A minibinder against a DUF1795 protein, mutant by mutant

The starting design was a 92-residue minibinder, modelled with its first strand lying along the edge of a sheet in its target, a DUF1795 domain-containing protein from Ferroacidibacillus organovorans. Every structure and change in binding here came from computation, with nothing measured.

Target sequence: MIPSIQFQGAEHCAFYFEDVHLMLVQFERESFRMLYLLTGQTGDALTLSFPGSLYTEQVMEQVERIFFVELNELQREPVRLALGAYFPVGSNRVGAYYERGSDETTLYFLRIVGDAPDVTLETIEDPSEHRAVAEAFQTRYQNVFFIEK

Starting design: LSEEDMEIKLKKDKDGDYSMIEIRFSSEGILLKIYMYNNGKIQVSLYDEDEDEYIFDESEEYDYDEVEELLEDYDEFLGDHVEFFLEAFEGR

Structure prediction before any mutation:
Amino acid sequence: MIPSIQFQGAEHCAFYFEDVHLMLVQFERESFRMLYLLTGQTGDALTLSFPGSLYTEQVMEQVERIFFVELNELQREPVRLALGAYFPVGSNRVGAYYERGSDETTLYFLRIVGDAPDVTLETIEDPSEHRAVAEAFQTRYQNVFFIEK
Amino acid sequence: LSEEDMEIKLKKDKDGDYSMIEIRFSSEGILLKIYMYNNGKIQVSLYDEDEDEYIFDESEEYDYDEVEELLEDYDEFLGDHVEFFLEAFEGR
């Protein structure tokens, strides 16, 4: 048996902030979290670099409050989501979210409203808006690689 | 002299668990490498490019507690990143 050390209570979530591929690393203690650039992936290795404190603060100001989301509907099991991409569509900002702990590729698109730090999320009810957002997502990210969780 | 000169490599074993973390820092004529292994040991290499010599080489292994003292003089270059990953590897 090969011994291993796991990140204890850590969650590392890759996402795109516009065109920049980032990784958020957070521990259960919540006293530490770090944002890194994801600069490479080869087989069994990930390569990260630090994008600087100023850039980190700017990104986290936009996404920190909306990074993890829980959808509660109809007395059903809640759906827990994490941000996979933060991107503009016209004059709007949109988050593409994936279900945490799921192997499914289903994405949830939510509209980001307000100005940092007071950002919130809205569902996209209009089918034509949802289609436009999904198309914009696919156009922007169709040739890039998302890291599995 | 900047945290932006830092490169971090996360390596996984065949089971998908992280087996080693390497932190490399290169700035101001210094090349620092820290290897954190999944057996709780750490190796450190510190090379002075101006003097063309190692201050530390990889011949010794350290425990997590020892590495903070060893690298105390380099805290300005390392920021919180070493401490961050050391806490990630501490057993509970």

Binder residues I8, L10 and K12 made backbone hydrogen bonds to target L48, L46 and D44. The binder's second helix laid H81, F84, F85, A88 and F89 across a largely hydrophobic target surface that included F7, V25, F27, M34 and Y36. Each mutant was built on the best design so far, the working design, and compared with it.

With H81W, the binder was predicted to fall far behind the starting design. The histidine had packed against target M34, Y36 and F50 and hydrogen-bonded to Y36. The mutant could not be placed reliably, though one plausible reading is that tryptophan was too bulky for that spot.

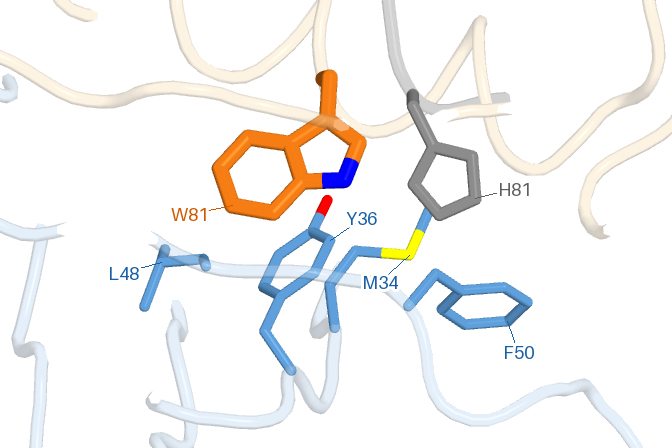
H81W, laid onto the earlier pose near target M34, Y36, L48 and F50, with the old side chain gray, the new one orange and target residues blue. Here and below, any dashes link polar atoms that lie close in one sampled model; the text follows the consensus of the predictions, so the two can differ.

F85W was predicted to benefit binding. On the second helix, phenylalanine had packed only against target Y36. Tryptophan also reached V25 and L48 and hydrogen-bonded to Y36, suggesting that its larger ring filled spare room while its NH found a partner. This became the working design.

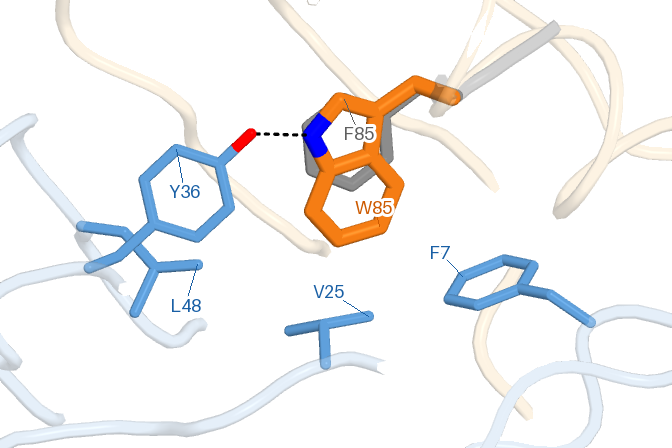
F85W beside target F7, V25, Y36 and L48.

With E7L, binding was expected to decrease. The first-strand glutamate had packed against target T47, whereas leucine only grazed T47 and L48, and binder E87 lost a contact with target F27. A longer, polar side chain may suit the threonine neighbor better.

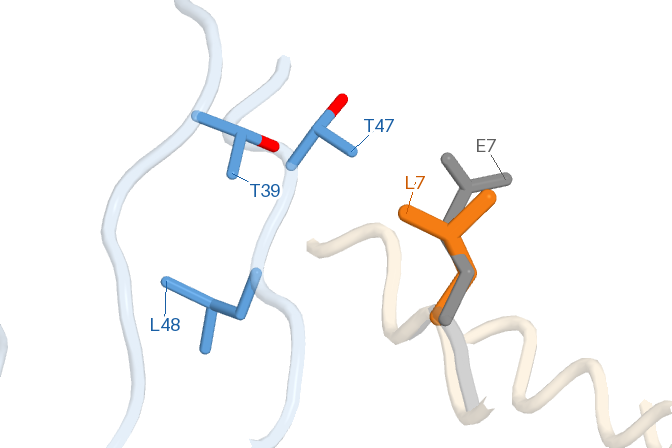
E7L near target T39, T47 and L48.

The computed verdict on E3I was destabilizing for binding. In the working design, this loop glutamate packed on target F50 and hydrogen-bonded to the side chain and backbone of S53. Isoleucine cannot make those bonds and held no lasting contact, although binder M6 picked up target Y36.

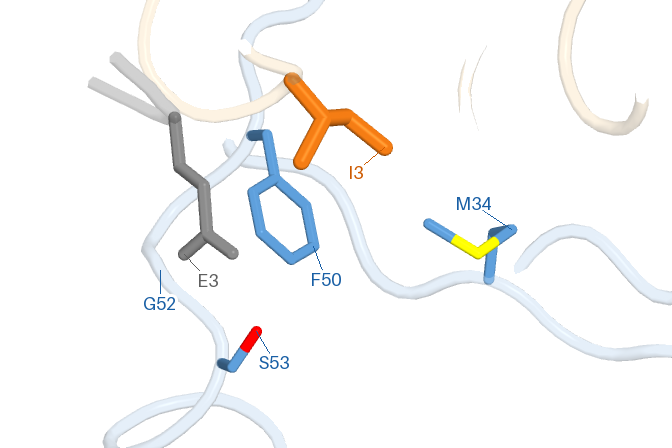
E3I with target M34, F50, G52 and S53.

For E3F, the bottom line was poorer predicted binding. Phenylalanine also gave up the F50 and S53 contacts without finding others, so glutamate's polar tip may have helped hold this loop against the target.

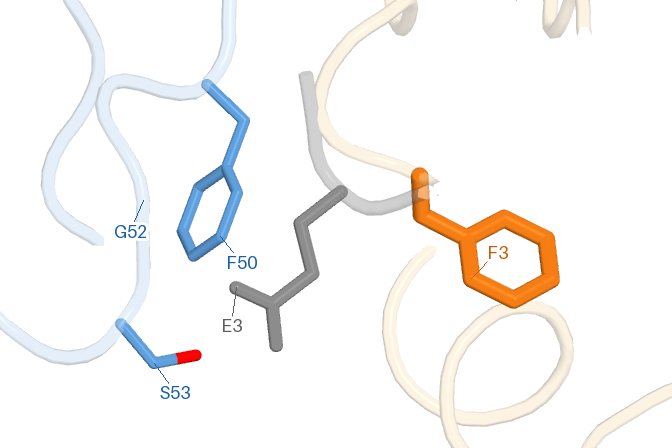
E3F with target F50, G52 and S53.

Carrying L10E/R92Q, the binder was expected to underperform the working design badly, and no dependable pose emerged. Binder L10 had paired with the backbone of target L46 and packed on L48, while the terminal R92 merely brushed Q8 and R29. A charge among those leucines is the likelier culprit, but neither mutation was tested alone.

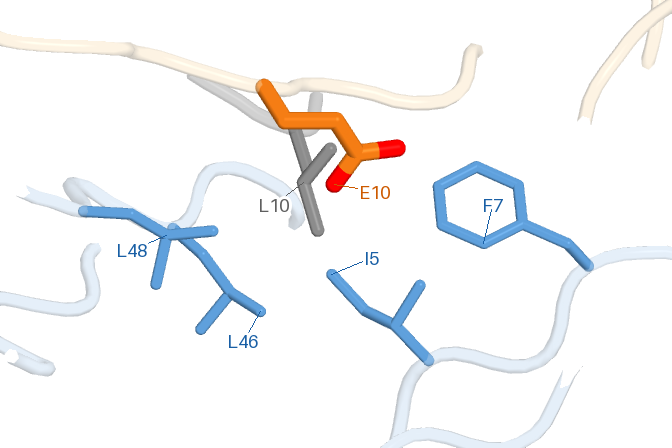
L10E among target I5, F7, L46 and L48.

F89R was very harmful to predicted binding. The phenylalanine, late in the second helix, had packed on target F7. Arginine found no stable partner and the binder took a different pose, as though this hydrophobic contact had helped seat the helix.

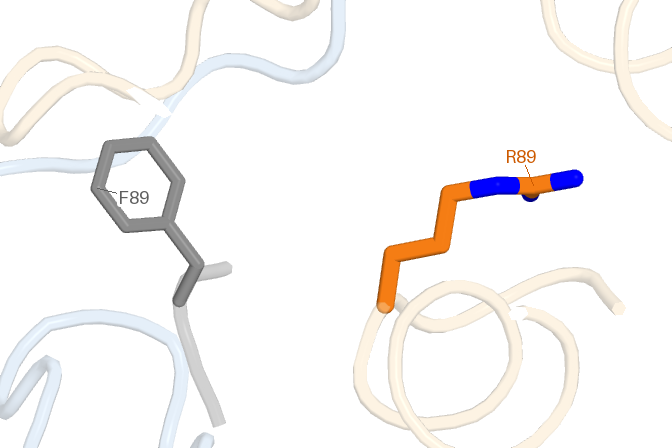
F89R, with the old binder laid onto the new pose and no target residue close enough to draw.

With H81I, binding was expected to drop sharply, again without a trustworthy pose. Isoleucine could offer neither a flat ring to target M34 and F50 nor a hydrogen bond to Y36. Since tryptophan had also fared poorly, the site seemed to need histidine's particular shape and polarity.

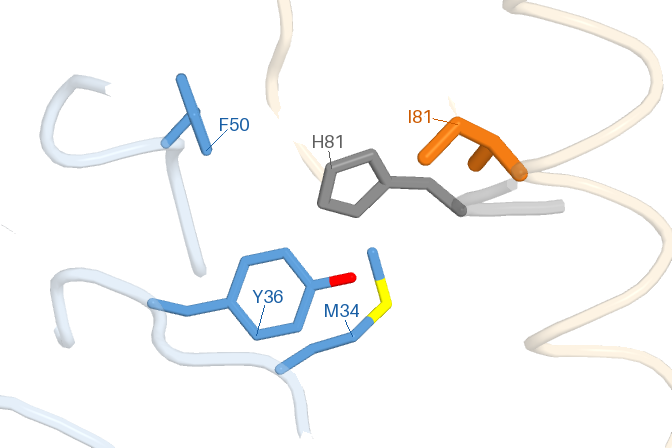
H81I beside target M34, Y36 and F50.

K12R/E90M was computed to be stabilizing for binding. On the first strand, arginine kept lysine's backbone bond and packing with target D44, an acidic neighbor that suits either positive charge. At the end of the second helix, methionine lightly touched target Q8, where glutamate had had no regular contact. These small differences did not explain the gain or assign it to either mutation. Both entered the working design.

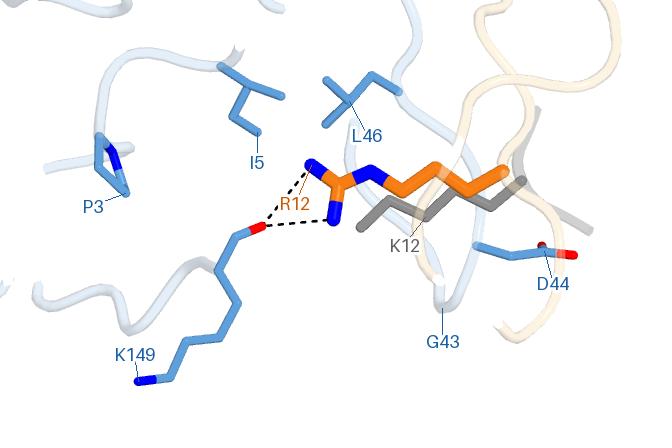
K12R near target I5, G43, D44 and L46.

The prediction for E3L/F84R was much poorer binding. Leucine kept the loop's contact with target F50. On the helix, F84 had packed on target V25, F27 and M34; arginine kept F27, touched F32 and formed a salt bridge with E30, but let go of V25 and M34. Binder W85 gained target F27, while H81 lost F50. The salt bridge probably could not repay the lost packing, though E3L may have contributed too.

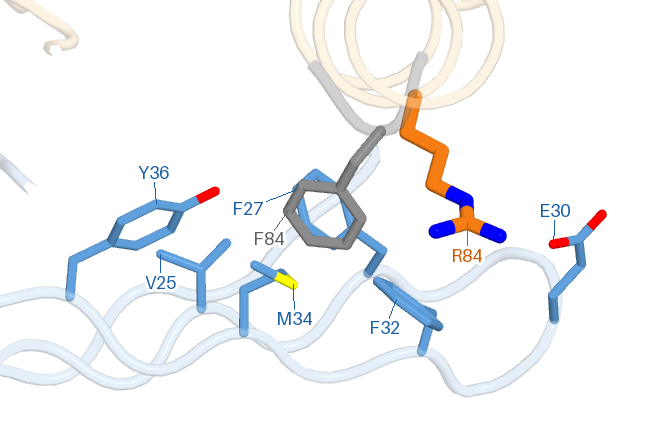
F84R among target V25, F27, E30, F32 and M34.

With I8V, the binder was predicted to track the working design closely. The shorter valine lost the packing on target Y36 but kept the backbone bond to L48, suggesting that strand pairing mattered more here than the extra carbon. I8 was retained.

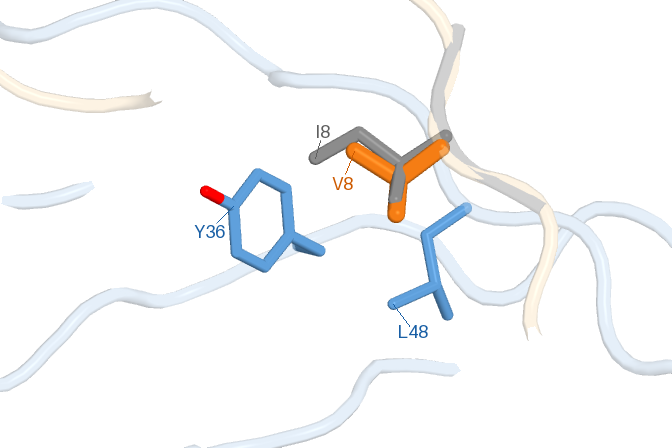
I8V beside target Y36 and L48.

E3I/F89H harmed predicted binding. This time isoleucine kept the contact with target F50, but the more polar histidine lost what had become a faint touch on F7, and binder R12 stopped packing on D44. E3I had already been unfavorable alone, so the histidine's share remained unclear.

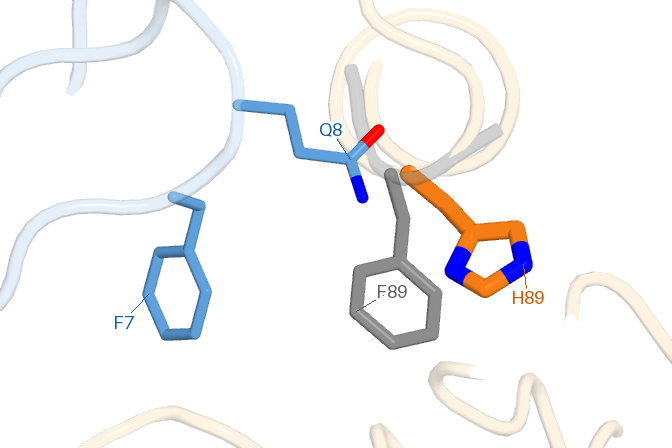
F89H near target F7 and Q8.

With A88L, binding was expected to stay about level. The helix alanine had packed on target F27; leucine added F7 and A10, and binder Y18 gained target I5. There was apparently room for a larger side chain, but the extra contacts brought no clear benefit, and alanine stayed.

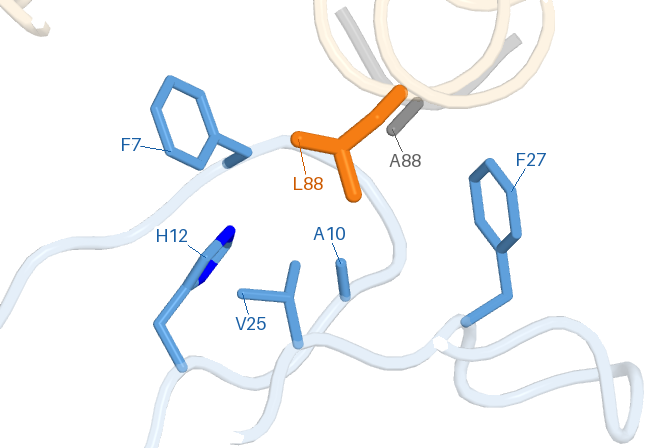
A88L among target F7, A10, H12, V25 and F27.

E3L/E87Y came out as destabilizing in the predictions. Leucine still touched target F50, and the helix tyrosine packed on R29, which glutamate had only skimmed. Binder R12 lost its packing on D44. Removing a negative charge near R29 may have cost something, but so may replacing E3.

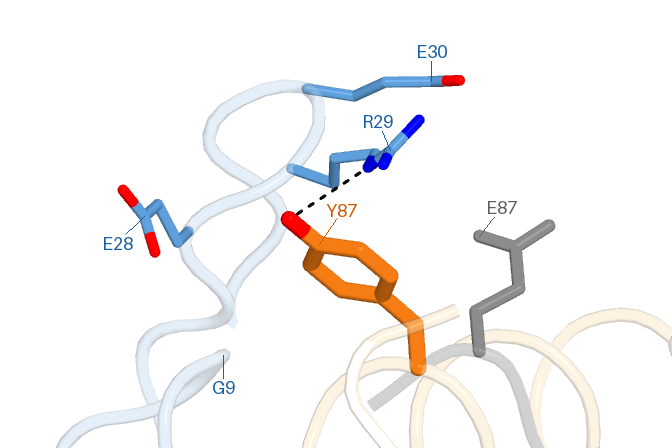
E87Y near target G9, E28, R29 and E30.

For S19Y, the result was improved predicted binding. Neither serine nor tyrosine, on the second strand, made sustained contact with the target, but the neighboring binder Y18 gained target I5. The effect may have been indirect, although the same contact had appeared with A88L without a gain. S19Y joined the working design.

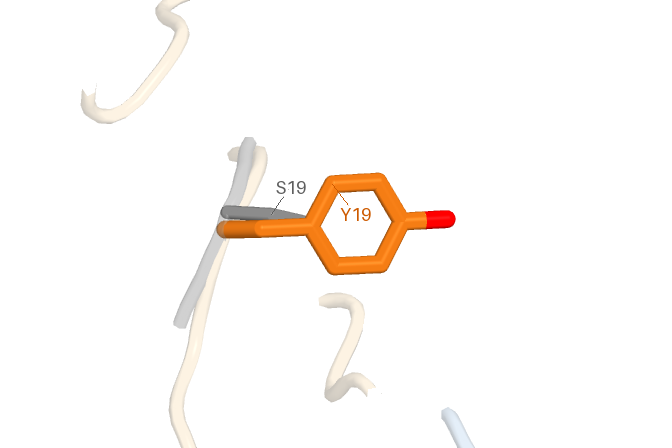
S19Y, with no target residue near enough to be shown.

With F84R/F89L, the binder was predicted to trail the working design by a wide margin. Arginine kept target F27 and F32 but lost V25, R33 and M34, while leucine still packed on F7. The pose shifted: binder Y19 reached target I5 and Q6, and E87 formed a salt bridge with R29, but M6 lost target Y36 and F50, and Y18 lost I5. Both mutants containing F84R had fared very poorly, which cast suspicion on it without isolating it.

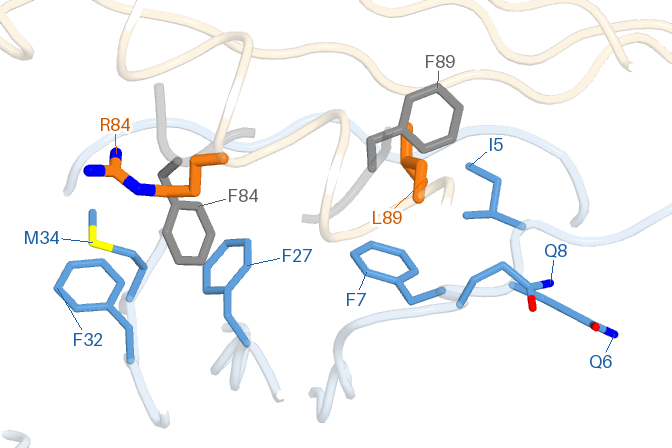
F84R/F89L with target I5, F7, F27, F32 and M34.

The best design overall carried K12R/S19Y/F85W/E90M. It was predicted to bind far better than the start, with a confidently modelled interface.

Final design: LSEEDMEIKLKRDKDGDYYMIEIRFSSEGILLKIYMYNNGKIQVSLYDEDEDEYIFDESEEYDYDEVEELLEDYDEFLGDHVEFWLEAFMGR

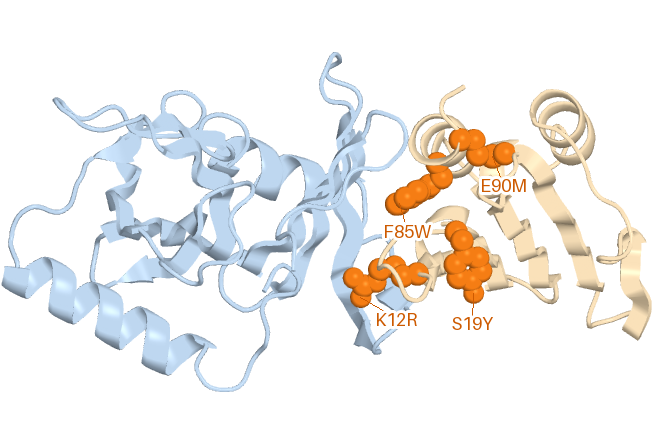
The whole final complex, with the target pale blue, the binder pale orange and the side chains that differ from the start as orange spheres.

For this target, the predictions favored a paired strand beside a helix rich in aromatic residues. Binder positions 8, 10 and 12 supplied backbone bonds to target L48, L46 and D44, with isoleucine or valine at 8, leucine at 10 and a positive side chain at 12. The helix did best with histidine at 81 and tryptophan at 85, both hydrogen-bonding to target Y36, and with phenylalanines at 84 and 89 against target F27 and F7. Position 88 accepted alanine or leucine. Binder Y18 covered target I5 and F7, with tyrosine preferred beside it at 19.

The predictions argued against hydrophobic replacements for binder E3 and E7, against tryptophan or isoleucine at 81, and against charge on the hydrophobic face, clearly at 89 and probably at 10 and 84. Extra contacts alone did not ensure better predicted binding.